The starting design is an antibody Fv directed against a DUF2283 domain-containing protein from an Actinomycetota bacterium.

Target sequence: MRKTFDPDASAIYVYVDENADVTRSVSFCDSISIDFASDSHPVGIEVLAVDEAGVPLDMTQIHHALAKHPFPAGAAELIAQPCAPVANL

Starting design: VH: QVQLQQSGAELMKPGASVKISCKSTGYTLNELYAEWIKQRPGHGLEWIGEIEPLNGQTNYNEKFKGKATFTADTSSNTAYMQLSSLTFEDSAVYYCAREEYIGLYIAIAYWGQGTSVTVSS VL: DIVMTQSPSSLSASLGGRVTITCKASQDYSYYLGWYQHRPGKGPRLLIHYTSRLHPGIPSRFSGGGSGRDYSFNISNLEPEDIATYYCLQLGLVSTFGGGTKLEIK

Folding the sequences together gives this model.
């Protein structure tokens, strides 16, 4: 899994499967969208409302989204991890 | 320090309704879910559904839609479940529970003592 | 809805022994799986959360693991207070318990 941070959009994106094509996107709530492959496995998750380090302001709805879909272990930890601007790709 | 105190045992007639309360102490109702669980005598635990106390949003197990109704009163730190149109199959122990953070993660961590509902002619 | 198939439904073991309980999900699922101890007359107690994380205050003789659809729970060095029914619980849009495992110690 790989986390990117767009400070201009105040958004992060976590790639779960970088080799899969996104075929469907679902808004879980106003700040969370999930991208799916054709077989409905998660490809990535976009999170808005993050701080200057790319850390979400609230993790509760993220945990509810992660519980409802088959994300790999450690997704919540990566989402919560501060970003260095140079380390984002 | 977190305690969930449920209302007392209920003896009910078929067709009646009952409301079970779950008062939290040491824990203010927030955006984490309040959960409701059923256990019939000789059976396992069965999830009824959940409520987000601040906004009233609910998720029900389809099996219990129309049977159970959840509410929450943040001013009294109390969650409620109403069971309607009671039948003998509603005779069970009912638990309330709460989500909590355990480190980074959430889980259903705190449970009430249970409320026995007996439906009898 | 995800069905959690828990095995065995009951088991008997000796003090100081070791037991393994399994839950199998009907489809691929997240790691938000917990294991609970339920003694009669009390509310269930959380032992393990997020598949393998020990709840604070729970002895390390309790453990959990698994991935995909196959999850396991172990108790080592069995003690008399371990007599209970044990459940897995998956969190989801509809949360689902396993059928339970009644543990007796002879």
């Amino acid at each position: 899994m790989r986390k990117t941070f767009d400070p201009d959009a105040s958004a992060i994106y976590v790639y779960v499967d970088e080799n899969a094509d996104v075929t469907r996107s679902v808004s879980f709530c106003d700040s969370i969208s999930i991208d799916f492959a054709s077989d409905s496995h998660p490809v990535g998750i976009e999170v808005l409302a993050v701080d200057e380090a790319g850390v979400p302001l609230d993790m509760t709805q993220i945990h509810h989204a992660l519980a409802k879909h088959p994300f790999p272990a450690g997704a919540a930890e990566l989402i919560a991890q501060p970003c260095a601007p140079v380390a984002n790709l | 320090q977190v305690q969930l105190q449920q209302s007392g045992a209920e003896l009910m007639k078929p067709g009646a309704s009952v409301k079970i309360s779950c008062k939290s102490t040491g824990y203010t109702l927030n955006e984490l879910y309040a959960e409701w669980i059923k256990q019939r005598p000789g059976h396992g635990l069965e999830w009824i559904g959940e409520i987000e106390p601040l906004n009233g949003q609910t998720n029900y197990n389809e099996k219990f839609k129309g049977k159970a109704t959840f509410t929450a009163d943040t001013s009294s730190n109390t969650a409620y479940m109403q069971l309607s149109s009671l039948t003998f199959e509603d005779s069970a122990v009912y638990y309330c529970a709460r989500e909590e953070y355990i480190g980074l993660y959430i889980a259903i961590a705190y449970w009430g003592q249970g409320t026995s509902v007996t439906v009898s002619s | 809805d995800i069905v959690m198939t828990q095995s065995p439904s009951s088991l008997s073991a000796s003090l100081g022994g070791r037991v393994t309980i399994t839950c199998k999900a009907s489809q691929d699922y997240s790691y938000y799986l917990g294991w609970y101890q339920h003694r009669p007359g009390k509310g269930p107690r959380l032992l393990i959360h997020y598949t393998s994380r020990l709840h604070p205050g729970i002895p390390s003789r309790f453990s959990g693991g698994g991935s995909g659809r196959d999850y396991s729970f172990n108790i080592s060095n069995l003690e008399p207070e371990d007599i209970a029914t044990y459940y897995c619980l998956q969190l989801g849009l509809v949360s689902t318990f396993g059928g339970g495992t009644k543990l007796e110690i002879k």

Structures and binding effects here are computed, not measured, and may be mistaken. Numbering is sequential along each chain. Antibody residues are marked heavy or light; unmarked residues belong to the target.

The Fv sits across two target helices. Heavy Tyr101 hydrogen-bonds to Thr60, heavy Tyr33 and Glu99 to His64, and light Tyr32 to His63. On the second helix, heavy Leu104 lies against Ala76 and Glu77, while heavy Tyr105 and light Arg53 make polar contacts with Glu77.

## Variant 1

Judged against the starting design, glutamate in place of heavy Tyr33 with methionine in place of heavy Leu104 confers improved predicted binding. Heavy Glu33 preserves the His64 hydrogen bond and reaches Lys68, while heavy Met104 leaves Ala76 and Glu77 for Met59 and His63. In the shifted pose, heavy Glu35 and Glu99 form salt bridges with Lys68, so charge pairing may contribute. This becomes the working design.

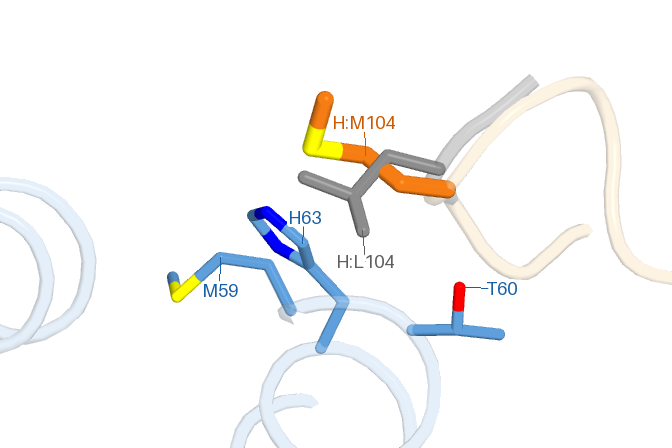
Methionine (orange) in place of heavy Leu104 (gray), with target Met59, Thr60 and His63 (blue). The close-ups each come from a single predicted structure, whose polar contacts are dashed; the discussion ignores those that don't recur across predictions.

## Variant 2

The mutant with methionine in place of heavy Ile106, arginine in place of light Tyr29 and histidine in place of light Tyr50 should bind less avidly than the working design. Heavy Met106 still rests on His64, and light Arg29 is peripheral. Light His50 gives up the tyrosine's contact with His63, and light Tyr32 loses its hydrogen bonds there, which may outweigh new contacts from light Tyr31.

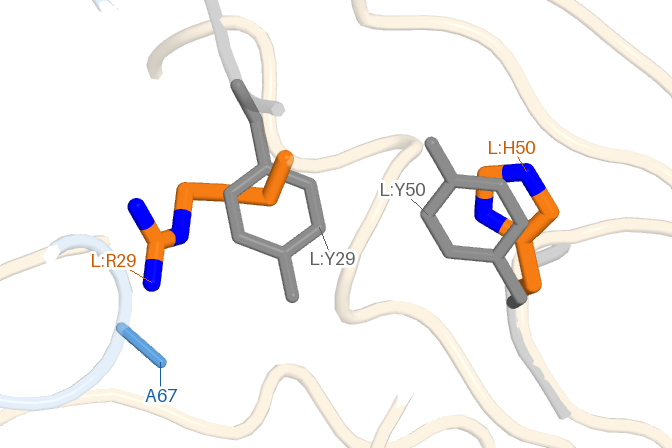
Arginine and histidine in place of light Tyr29 and Tyr50, with Ala67.

## Variant 3

For lysine in place of heavy Tyr105 and aspartate in place of light Gly92, the predicted result is a large loss relative to the working design. No reliable pose emerges. Removing the ring that lay against His63, or crowding Ala67 and Lys68 with a new side chain, could be responsible.

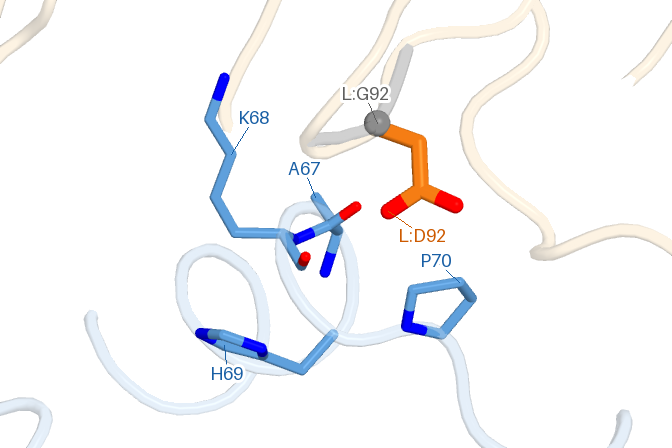
Aspartate in place of light Gly92, modelled on the earlier pose near Ala67 and Lys68.

## Variant 4

Glycine in place of both heavy Glu31 and light Tyr31, with arginine in place of light Tyr32, confers greatly diminished predicted binding. The complex cannot be modelled confidently. The first two residues only grazed the target, whereas light Tyr32 hydrogen-bonded to His63 and covered Leu66 and Ala67, making its loss the likeliest cause.

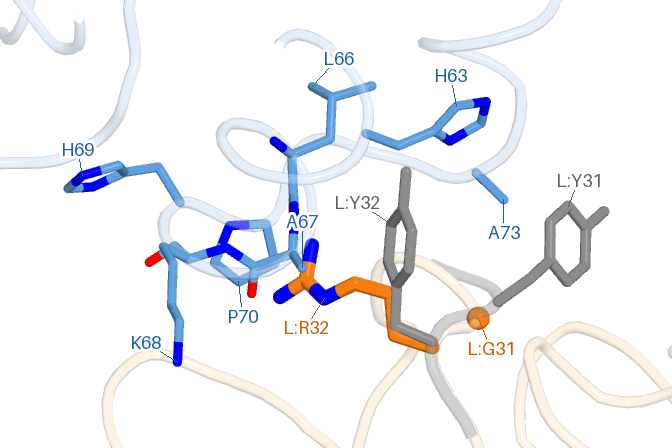
Glycine and arginine in place of light Tyr31 and Tyr32, modelled on the earlier pose near His63, Leu66 and Ala67.

## Variant 5

The mutant with asparagine in place of heavy Glu33 and phenylalanine in place of heavy Met104 should bind more avidly than the working design. Heavy Phe104 keeps Met59 and His63, adds Ala76, Glu77 and Ala80, and hydrogen-bonds to His63 through its backbone. Heavy Asn33 only brushes His64. The pose shifts, breaking both Lys68 salt bridges and restoring the bond from heavy Glu99 to His64. A nonpolar ring spanning both helices plausibly more than compensates. Both mutations are carried forward.

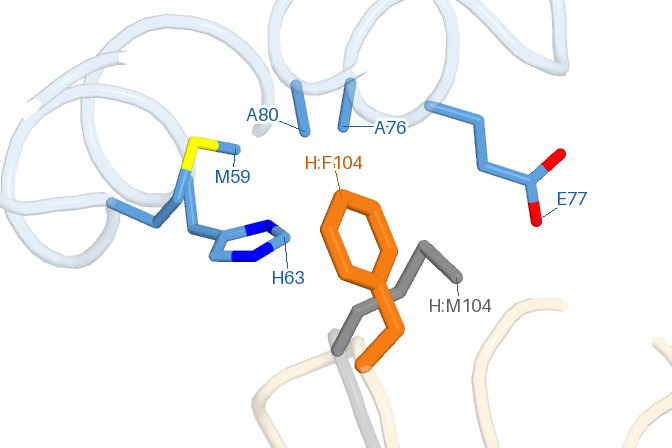
Phenylalanine in place of heavy Met104, with Met59, His63, Ala76, Glu77 and Ala80.

## Variant 6

With glutamine in place of heavy Tyr101 and tyrosine in place of light Leu93, the prediction is a large loss. No dependable pose is found. Heavy Tyr101 bonded to Thr60 and leaned on His63, a double role that flexible glutamine may not fill; light Leu93 had little contact.

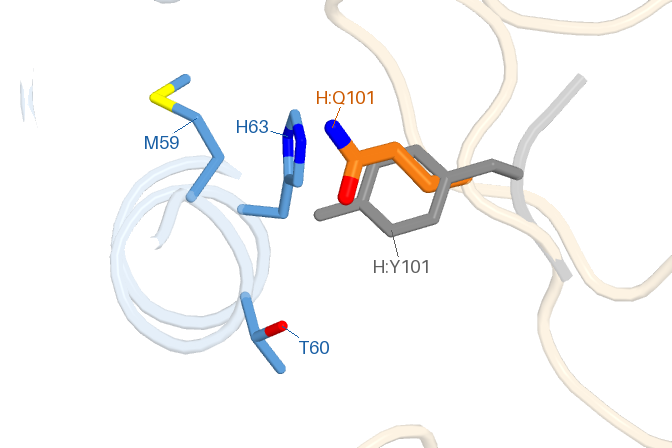
Glutamine in place of heavy Tyr101, with Met59, Thr60 and His63.

## Variant 7

Judged against the working design, phenylalanine in place of heavy Tyr101 with leucine in place of heavy Phe104 confers much weaker predicted binding. Heavy Phe101 still contacts Thr60 and His63 but, lacking a hydroxyl, loses both Thr60 hydrogen bonds. Heavy Leu104 retains the second helix but no longer packs against Met59 or His63. Either conservative change could be costly.

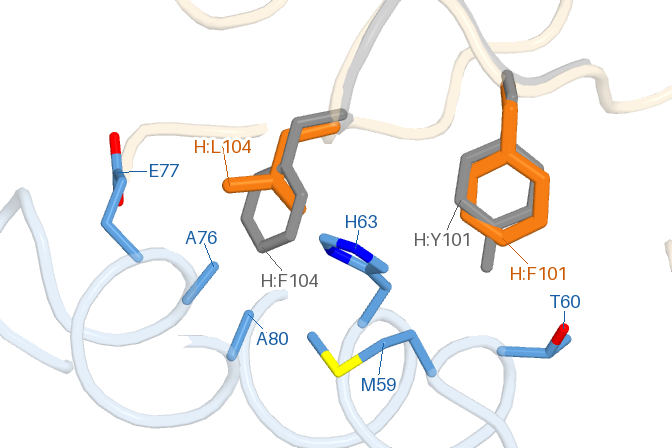
Phenylalanine and leucine in place of heavy Tyr101 and Phe104, with Met59, Thr60, His63 and Ala76.

## Variant 8

The mutant with serine in place of heavy Glu31 and tyrosine in place of heavy Leu32 should bind far less avidly. Heavy Glu31 lay against Thr60, close to the like-charged Asp58; neither new residue holds a contact. The pose moves and heavy Tyr101 loses its Thr60 hydrogen bonds, apparently outweighing any relief of repulsion.

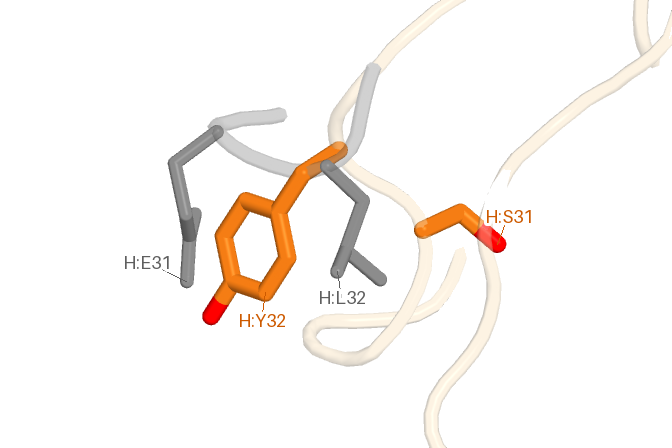
Serine and tyrosine in place of heavy Glu31 and Leu32, with no target residue near enough to draw.

## Variant 9

For tryptophan in place of heavy Tyr105, arginine in place of light Tyr29 and aspartate in place of light Tyr31, the predicted result is a gain over the working design. Heavy Trp105 keeps His63 and Glu77 and adds Ala76. The new light residues only skim the target. Contact with Pro72 disappears, as do the Glu77 hydrogen bond and the light Arg53 salt bridge, so the larger ring's coverage may explain the gain, though it is not tested alone. All three mutations enter the working design.

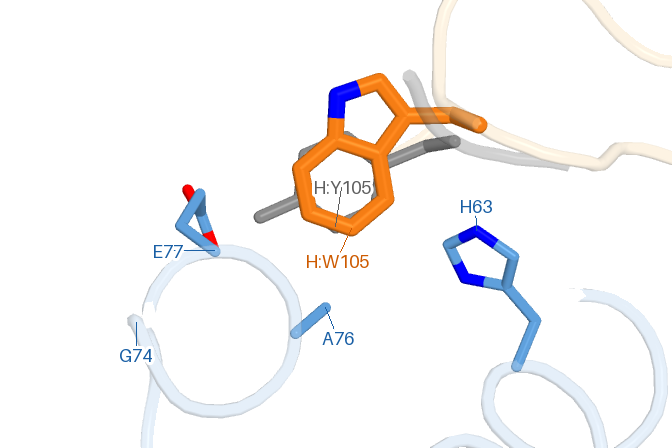
Tryptophan in place of heavy Tyr105, with His63, Gly74, Ala76 and Glu77.

## Variant 10

Tyrosine in place of heavy Phe104 with leucine in place of light Tyr50 confers sharply diminished predicted binding. No credible pose results. A hydroxyl may fit poorly in the largely nonpolar site between Met59 and Ala80, although the peripheral light mutation cannot be excluded.

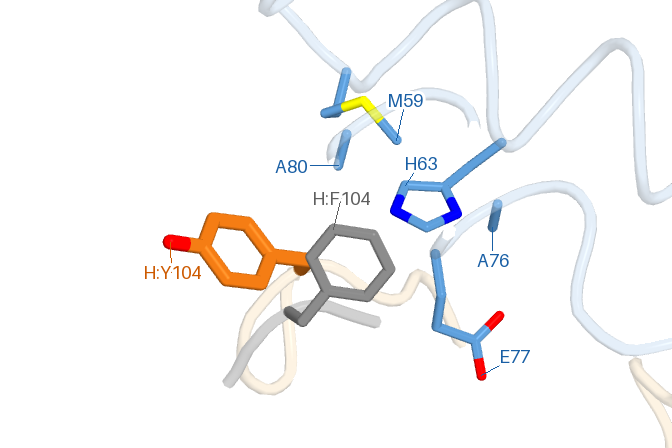
Tyrosine in place of heavy Phe104, modelled on the earlier pose among Met59, His63, Ala76 and Ala80.

## Variant 11

The mutant with leucine in place of both heavy Phe104 and light Tyr50, and alanine in place of light Ser30, should bind much less avidly. In a shifted pose, heavy Leu104 merely grazes His63, and both light positions lose their faint contacts. Emptying the site between the helices is a probable cause.

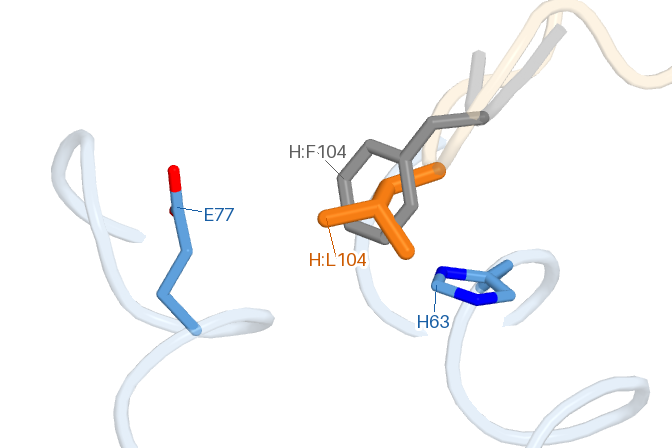
Leucine in place of heavy Phe104, with His63 and Glu77.

## Variant 12

With leucine in place of heavy Glu52 and tyrosine in place of heavy Trp105, the computed result is a large loss. Leucine cannot reproduce the glutamate's hydrogen bond to Gln61, and the smaller ring retains His63 but releases Ala76 and Glu77. Both losses may matter.

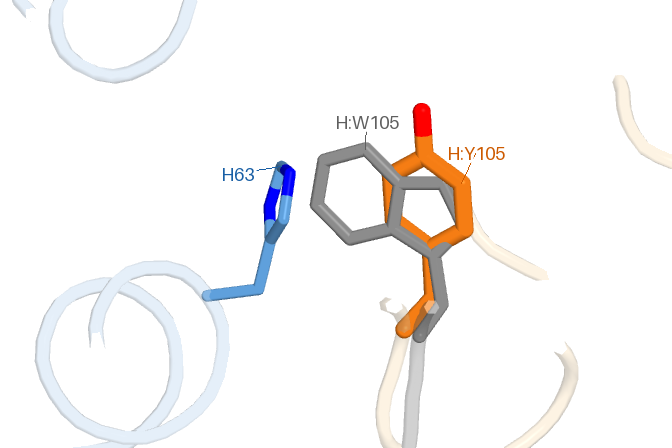
Tyrosine in place of heavy Trp105, with His63.

## Variant 13

Phenylalanine in place of heavy Leu32, valine in place of heavy Phe104 and lysine in place of light Leu91 together confer greatly diminished predicted binding. The pose shifts, and heavy Phe32 finds no lasting contact. Heavy Val104 reaches Met59, Thr60 and His63 but seems too short to span both helices, while light Lys91 brings a probably repulsive charge near Lys68.

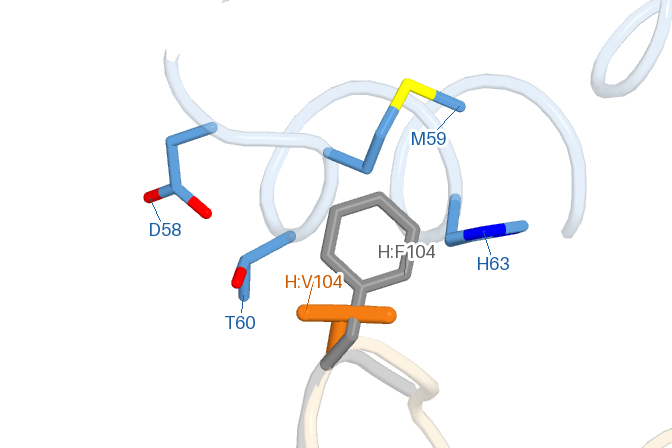
Valine in place of heavy Phe104, with Met59, Thr60 and His63.

## Variant 14

The mutant with lysine in place of heavy Phe104, threonine in place of heavy Trp105 and isoleucine in place of light Leu91 should bind far less avidly. In an altered pose, heavy Lys104 pairs with Asp58, heavy Thr105 keeps only His63, and light Ile91 remains marginal. A salt bridge seems a poor exchange for two rings against the second helix.

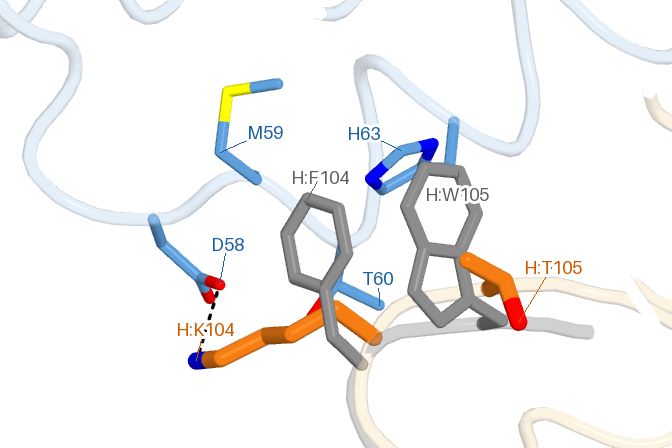
Lysine and threonine in place of heavy Phe104 and Trp105, with Asp58, Met59 and His63.

## Variant 15

For glutamine in place of heavy Asn33, tyrosine in place of light Asp31 and alanine in place of light Tyr32, the prediction is a large loss. Heavy Gln33 stays peripheral as the pose shifts. Light Tyr31 gains hydrogen bonds to Glu77 and the backbone from Gly74 to Ala76, but light Ala32 keeps only Ala67. The new bonds apparently cannot replace the tyrosine's hold on His63 and Leu66.

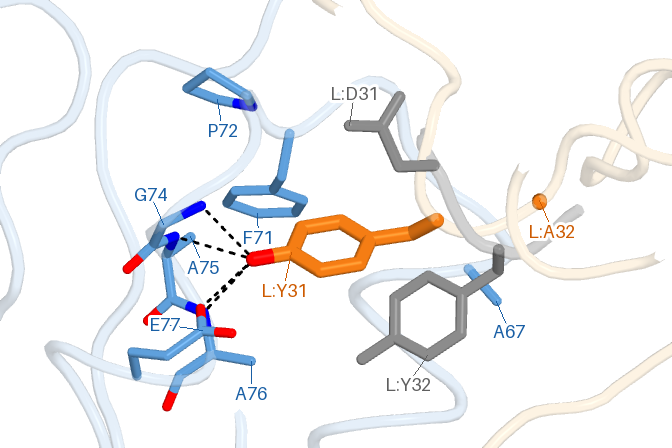
Tyrosine and alanine in place of light Asp31 and Tyr32, with Ala67, Gly74, Ala76 and Glu77.

## The best design

Variant 9 is the best overall, with a confidently modelled interface and much stronger predicted binding than the start. It carries heavy Asn33, Phe104 and Trp105 and light Arg29 and Asp31.

Final design: VH: QVQLQQSGAELMKPGASVKISCKSTGYTLNELNAEWIKQRPGHGLEWIGEIEPLNGQTNYNEKFKGKATFTADTSSNTAYMQLSSLTFEDSAVYYCAREEYIGFWIAIAYWGQGTSVTVSS VL: DIVMTQSPSSLSASLGGRVTITCKASQDRSDYLGWYQHRPGKGPRLLIHYTSRLHPGIPSRFSGGGSGRDYSFNISNLEPEDIATYYCLQLGLVSTFGGGTKLEIK

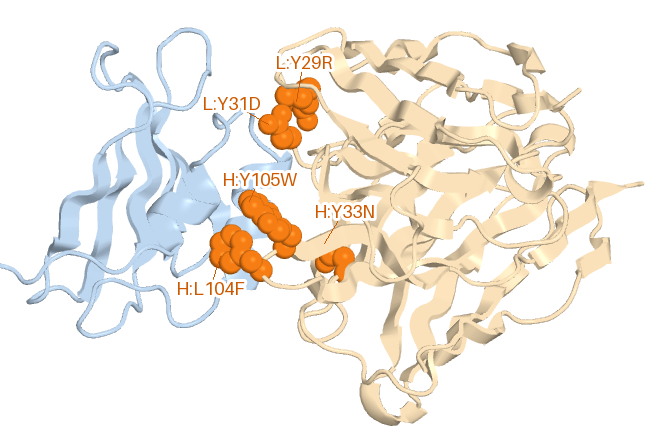
The final complex, with the target pale blue, the Fv pale orange and the changed side chains as orange spheres.

Because mutations always come in combination, individual roles are inferred. The predictions favor aromatic side chains around His63: phenylalanine at heavy 104, bridging Met59 and the second helix; tryptophan at heavy 105, covering Ala76 and Glu77; and tyrosines at heavy 101 and light 32, combining ring contacts with hydrogen bonds to Thr60 and His63, respectively. Glutamates at heavy 50, 52 and 99 suit the polar edge formed by Lys68, Gln61 and His64.

The predictions disfavor smaller or more polar residues at heavy 104, smaller ones at heavy 105, loss of either tyrosine, and probably positive charge beside Lys68. They favor preserving this aromatic core over trading it for peripheral salt bridges or hydrogen bonds.